# Nanobody variants against deoxycytidine kinase

Target, deoxycytidine kinase: MATPPKRSCPSFSASSEGTRIKKISIEGNIAAGKSTFVNILKQLCEDWEVVPEPVARWCNVQSTQDEFEELTMSQKNGGNVLQMMYEKPERWSFTFQTYACLSRIRAQLASLNGKLKDAEKPVLFFERSVYSDRYIFASNLYESECMNETEWTIYQDWHDWMNNQFGQSLELDGIIYLQATPETCLHRIYLRGRNEEQGIPLEYLEKLHYKHESWLLHRTLKTNFDYLQEVPILTLDVNEDFKDKYESLVEKVKEFLSTL

Starting nanobody binder (numbered sequentially along the chain): EVQLVESGGGLVKPGGSLRLSCAASGFTLEYYPMAWFRQAPGKEREFVSAIIYGGSTYYADSVKGRFTISRDNAKNSLYLQMNSLRAEDTAVYYCAAKTQPFGPYGREKLYGYWGQGTLVTVSS

Folding the sequences together gives this model.
Amino acid sequence: MATPPKRSCPSFSASSEGTRIKKISIEGNIAAGKSTFVNILKQLCEDWEVVPEPVARWCNVQSTQDEFEELTMSQKNGGNVLQMMYEKPERWSFTFQTYACLSRIRAQLASLNGKLKDAEKPVLFFERSVYSDRYIFASNLYESECMNETEWTIYQDWHDWMNNQFGQSLELDGIIYLQATPETCLHRIYLRGRNEEQGIPLEYLEKLHYKHESWLLHRTLKTNFDYLQEVPILTLDVNEDFKDKYESLVEKVKEFLSTL
Amino acid sequence: EVQLVESGGGLVKPGGSLRLSCAASGFTLEYYPMAWFRQAPGKEREFVSAIIYGGSTYYADSVKGRFTISRDNAKNSLYLQMNSLRAEDTAVYYCAAKTQPFGPYGREKLYGYWGQGTLVTVSS
């Protein structure tokens, strides 16, 4: 009558659930519309789940008390690190990027072992990825001298090691790139009204845009993760207000998923 | 090439007024946090005022109510109207564009584009 006991001895790693669940990263510049887009996806199918990026959650803790009656350790530390990054980015960028990536890995691993166990066609959407953490944001902070050479070398070594230990079950099956111009993103940052974002200059958004384009449109950015060269990418132009155009974008996502 | 060129400095009596201008080329200044800094002889450069995308303005306590920052996006220019000038306002005034995404507007290290400065002397 009892089911066979599960093996108790895998040395580590994600369960075989990782290979059954399709993992799709939603990528895009700051304020390109990722959070709005993933919220729409989350509500379309009970077999679809979203892992939000840590920074977005940390911003929300800072801005409202009503949605968080009790804070987790990750939310408390994230709020503190975000404030430190705000005040002195050249001192805290390594700490911020390291904690953001760690928090992402934890959340993604937790979601693999969560609600989608019984789903028929499970899809897990990641709001950004460990790859954008390193090759878009951390790389830009190093190039902007907000991390010194030692910090950047340690970050890369740590990132390689962490993803070698835990990352095989988190490998992406597809990427959705929400493409918006830097000017659109700047205006959306203003409209979004997050205090911590109001000082972002267009040049920063241009640098991030160039890195997204190199990685996801032109596919010329080299990474230490060879499999990414073969990952399918869906590019969606989101410069128009896509609250009014959701149906078109959602149909493209469904078609993309069917090819995976 | 990015350039910021200040003008409008000069000699003025205490209580007087002066208007500084900063012409930007090579970038659209509306899309950057723009600031005025000043440096008196022998002192560290200090924040005076900033204006950001969307038009919000910020002022050092020492100049609030006397100085007004503004911009003209059509002329790609930044301005500082300085009223009720005092001897302690004597400094070289610099126009700057903030290129780093984080940090307070008063941290000069976060600014990547700088003008050469214009001298303001407030003296009897």

All structures and binding changes were predicted computationally, and none was measured.

## 1. Y53D

The predicted binding outcome for Y53D in CDR2, compared with the starting design, was a large loss. Binder Y53 had packed against target L186, H187 and Y190 and hydrogen-bonded to H187. With aspartate, the binder could not be placed reliably. A short, charged side chain probably could not cover this largely nonpolar helical patch. The starting design remained the running best.

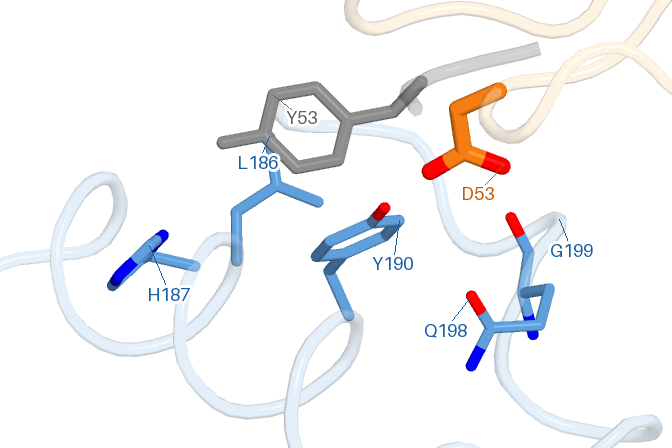
Y53D beside target L186, H187 and Y190, with the old side chain gray, the new one orange and target residues blue. Here and below, any dashes link polar atoms that lie close in one sampled model; the text follows the consensus of the predictions, so the two can differ.

## 2. I52W

As a result of I52W in CDR2, predicted affinity fell, and the mutation was dropped. Binder I52 had only grazed target Q198, whereas tryptophan lay against both Q198 and G199. However, binder Y105 lost its contact with target G199, as did binder Y31 with target E183. The bulky indole may have displaced existing contacts to make its own.

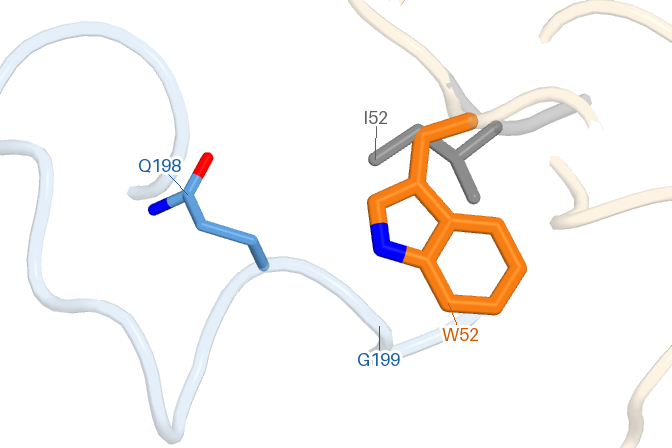
I52W beside target Q198 and G199.

## 3. P33T

With P33T in CDR1, the modelled association deteriorated sharply, and proline was retained. Binder P33 had rested on target loop residues G199 and P201, while the threonine design gave no dependable binding arrangement. The proline ring probably supplied both a compact nonpolar surface and a backbone restraint that threonine lacked.

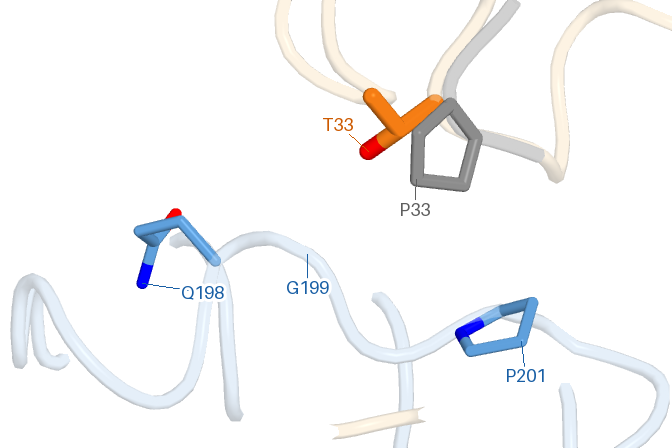
P33T beside target Q198, G199 and P201.

## 4. K98S

Against the running best, K98S in CDR3 brought a large predicted loss and was set aside. Binder K98 had made only glancing contact with target G199 and P201. Serine still brushed P201, but the binder adopted a different pose. Such light contacts did not explain the loss, and lysine may instead have supported the shape of CDR3.

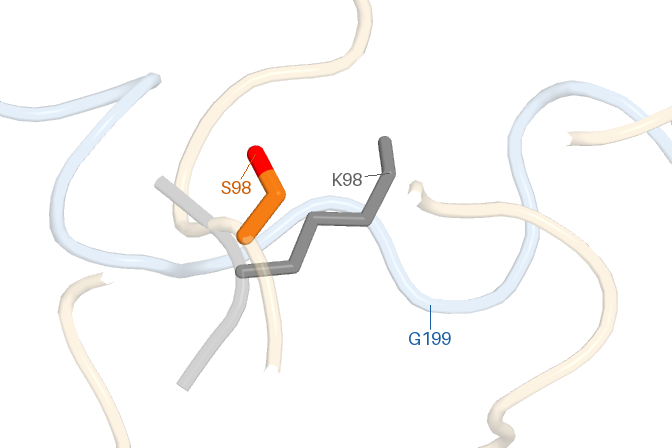
K98S beside target G199.

## 5. P104H

After P104H in CDR3, predicted affinity was essentially neither gained nor lost, so the running best stood. Binder P104 had lightly touched target Y86 and E87. Histidine formed a backbone-to-backbone hydrogen bond with Y86, and binder I52 settled against target Q198. Neither new contact involved the imidazole, suggesting that the side chain added little.

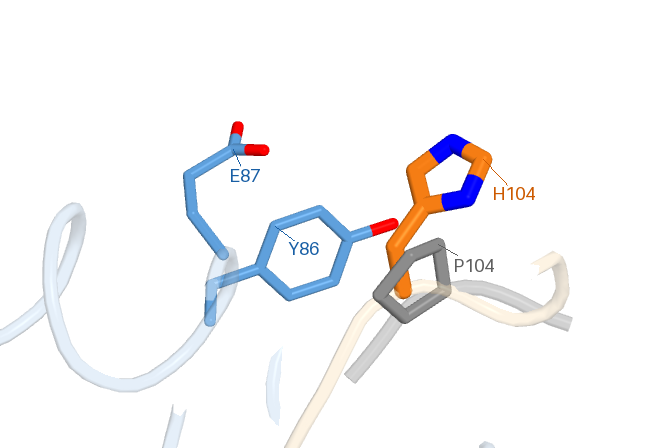
P104H beside target Y86 and E87.

## 6. G103A

With G103A in CDR3, the modelled association weakened greatly, and glycine was kept. The backbone hydrogen bond between binder G103 and target Y86 gave way to faint contacts with target P89 and C146, and the binder shifted. Binder Q100 gained a hydrogen bond to target S144, but binder Y53 and Y31 parted from target H187 and E183, respectively. The loop probably needed glycine's small size or backbone freedom to sit against Y86.

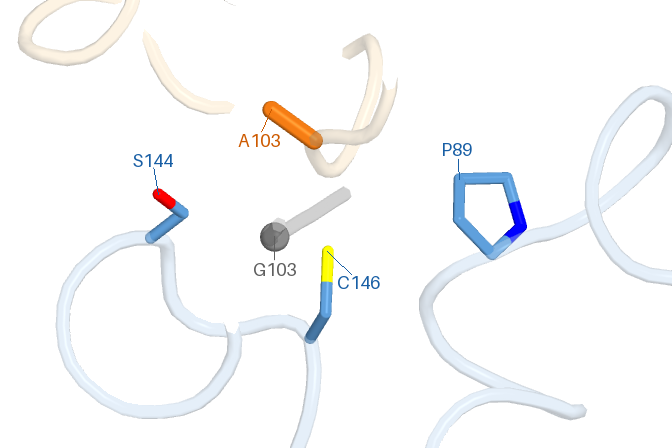
G103A beside target P89, S144 and C146, with the old binder overlaid on the new pose.

## 7. Y31F

The predicted binding outcome for Y31F in CDR1 was about even with the running best, and the mutation was not adopted. Phenylalanine preserved the packing against target L186 and L202 and the backbone hydrogen bond with L202. Contact with target E183 disappeared, while binder I52 gained packing against target Q198. The tyrosine hydroxyl thus appeared dispensable.

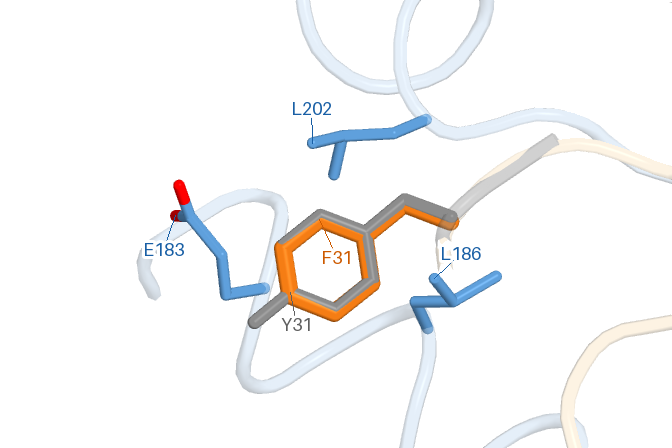
Y31F beside target E183, L186 and L202.

## 8. Y105F

As a result of Y105F in CDR3, predicted affinity rose, and this design became the running best. Both rings lay against target G199, and binder I52 now packed against target Q198. That added contact had also appeared in designs 5 and 7 without benefit, so it was not a sufficient explanation. Removing the hydroxyl may have lowered the cost of burying the ring against the target loop.

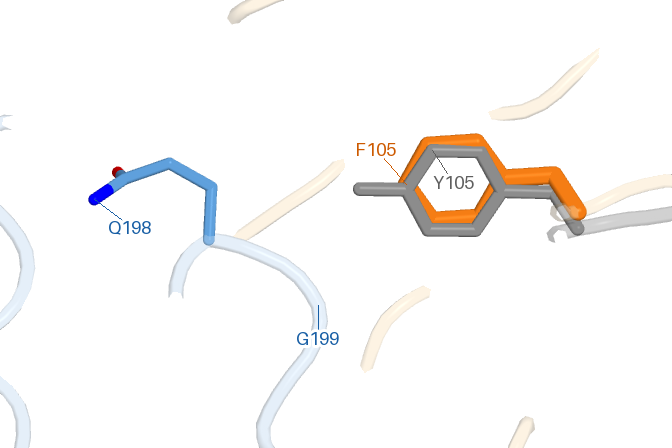
Y105F beside target Q198 and G199.

## 9. R107D

With R107D in CDR3, the modelled association improved, and the mutation was carried forward alongside Y105F. Binder R107 had formed a salt bridge with target E90 and a hydrogen bond to the backbone of target E87. Aspartate gave up both and placed a negative charge near E90. These changes would ordinarily be unfavorable, so the contacts did not account for the gain.

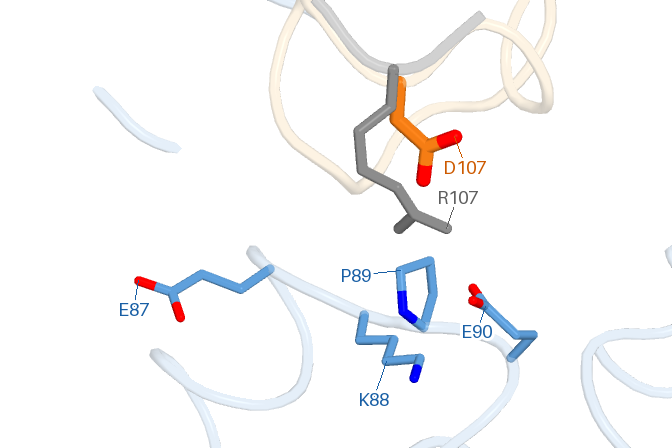
R107D beside target E87, K88, P89 and E90.

## 10. Y31R

Relative to the running best, Y31R in CDR1 produced a large loss in predicted binding and was discarded. Like tyrosine, arginine contacted target E183, L186 and L202 and made the backbone hydrogen bond with L202, so no missing contact explained the result. Since phenylalanine had been tolerated, the two leucines probably suited an aromatic ring better than a flexible, charged chain.

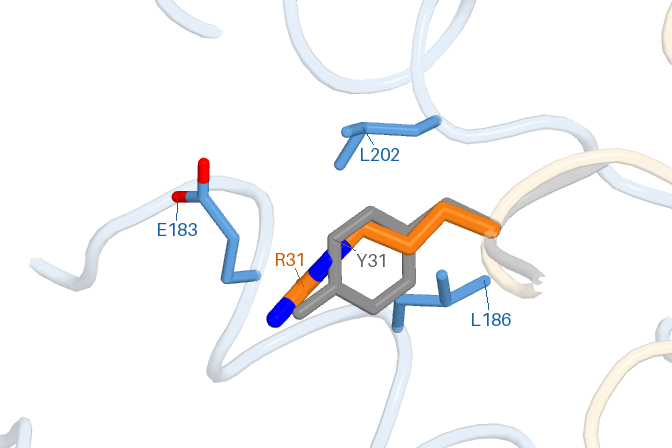
Y31R beside target E183, L186 and L202.

## 11. Q100S

Predicted affinity was about the same after Q100S in CDR3, and glutamine stayed. Binder Q100 had skimmed target S144, G199 and P201, and serine reached only the latter two. Nearby, binder P101 gained packing against target I200, binder F102 met target L141, and binder G103 added a hydrogen bond to target Y86. These additions brought no net benefit, and the side chain at position 100 appeared peripheral.

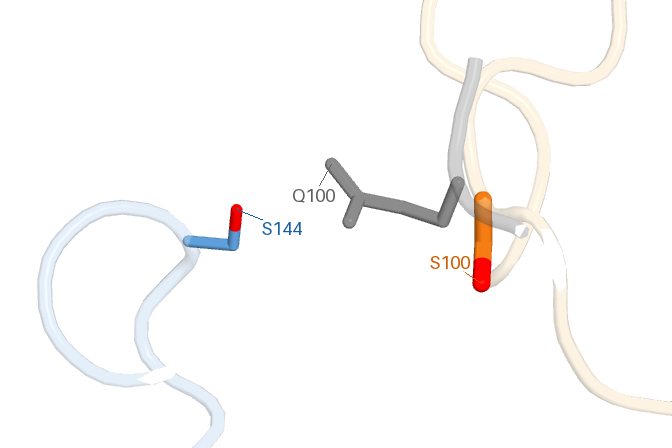
Q100S beside target S144.

## 12. L110R

With L110R in CDR3, the modelled association strengthened, and the mutation joined Y105F and R107D in the running best. Binder L110 had made no consistent contact, whereas arginine packed against target P89 and formed a salt bridge with target E90. Binder P101, F102 and G103 gained the same contacts as in design 11. Because those had given no advantage there, arginine's own interactions were the likelier cause.

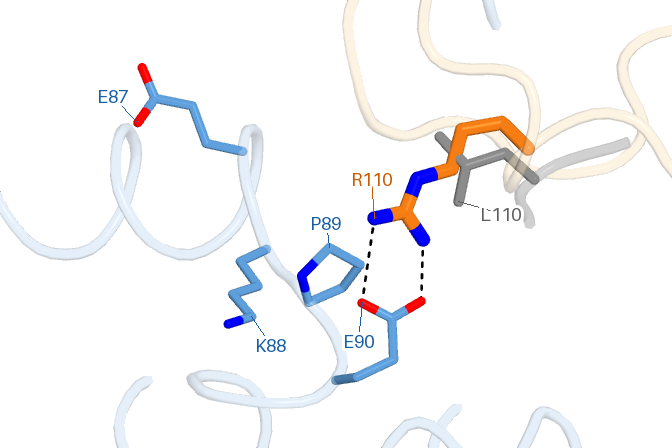
L110R beside target E87, K88, P89 and E90.

## 13. R110K

The predicted binding outcome for R110K, compared with the running best, was a loss, so arginine was retained. Lysine kept the contact with target P89 and the salt bridge with target E90. However, binder F102 lost target L141, and binder G103 lost its additional hydrogen bond to target Y86. Charge alone seemed insufficient, and arginine's broad guanidinium group may have positioned CDR3 better.

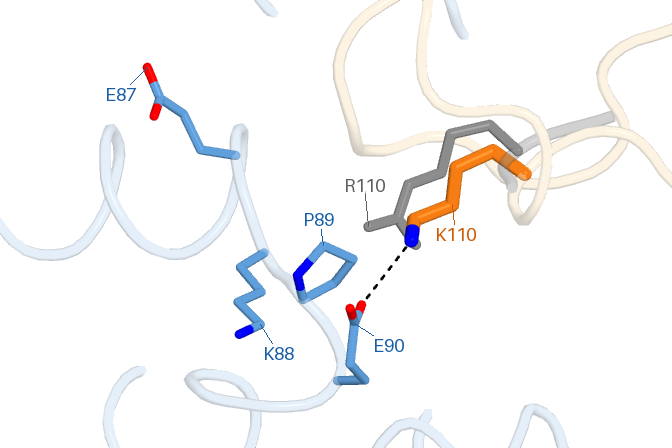
R110K beside target E87, K88, P89 and E90.

## 14. P101L

As a result of P101L in CDR3, predicted affinity fell steeply, and the mutation was rejected. Leucine maintained proline's contacts with target I200 and Y204 and also reached target Y86. Packing spread elsewhere too, including binder F102 against Y86, but binder G103 lost its additional hydrogen bond to that residue. Proline's compactness and rigidity probably mattered more than the added contact.

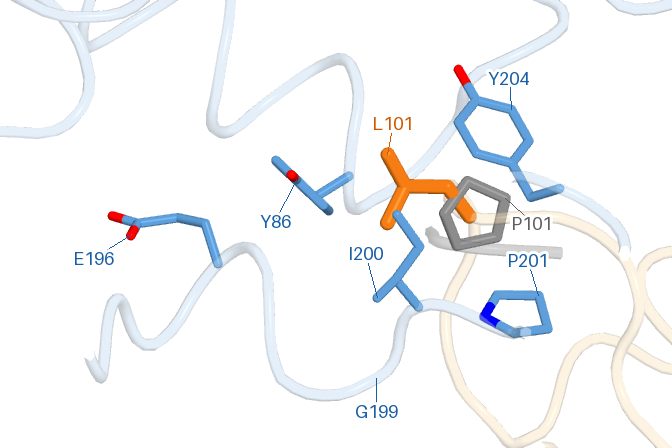
P101L beside target Y86, I200 and Y204.

## 15. Y53S

With Y53S in CDR2, the modelled association deteriorated, leaving the running best unchanged. Serine touched and hydrogen-bonded to target Y190 but lacked tyrosine's contacts with target L186 and H187. Among other rearrangements, binder F105 lost target G199, and binder G103 lost a hydrogen bond to target Y86. Together with Y53D, this suggested that a large ring was needed to span the helical patch.

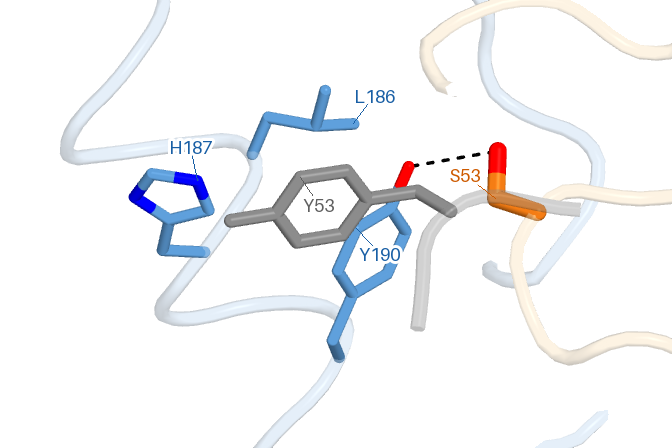
Y53S beside target L186, H187 and Y190.

## Final design and interface preferences

Design 12, carrying Y105F, R107D and L110R, ranked best overall and was predicted to bind far better than the starting design.

Final sequence: EVQLVESGGGLVKPGGSLRLSCAASGFTLEYYPMAWFRQAPGKEREFVSAIIYGGSTYYADSVKGRFTISRDNAKNSLYLQMNSLRAEDTAVYYCAAKTQPFGPFGDEKRYGYWGQGTLVTVSS

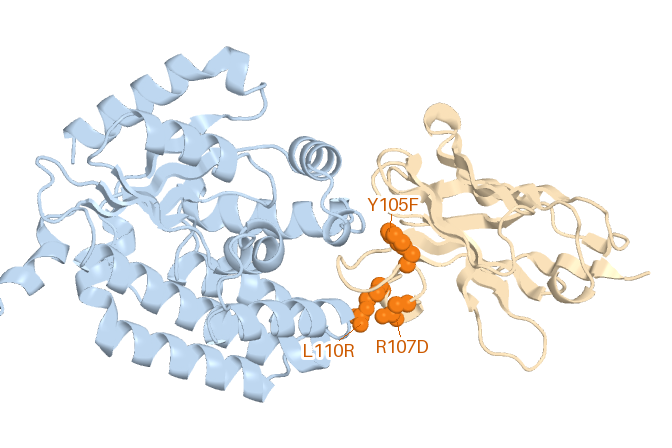
The final complex, with the target pale blue, the binder pale orange and the side chains changed by Y105F, R107D and L110R as orange spheres.

The predictions favored aromatic binder residues against the target's helical surface: tyrosine at 53 for L186, H187 and Y190, and tyrosine or phenylalanine at 31 for L186 and L202. Along target Q198 to Y204, they favored rigid prolines at binder 33 and 101, isoleucine over tryptophan at 52, and phenylalanine over tyrosine at 105. Binder Y32 and Y113 also contacted this stretch but were not varied.

Around target M85 to E90, the favored binder combined nonpolar packing by F102, also not varied, with glycine at 103 for backbone hydrogen bonding and arginine at 110 for target P89 and E90. Lysine at binder 98 and aspartate at 107 were preferred for reasons the contacts left unclear. The predictions argued against small polar residues at 53, arginine at 31, replacing P33, P101 or G103, and adding bulk merely to increase contact.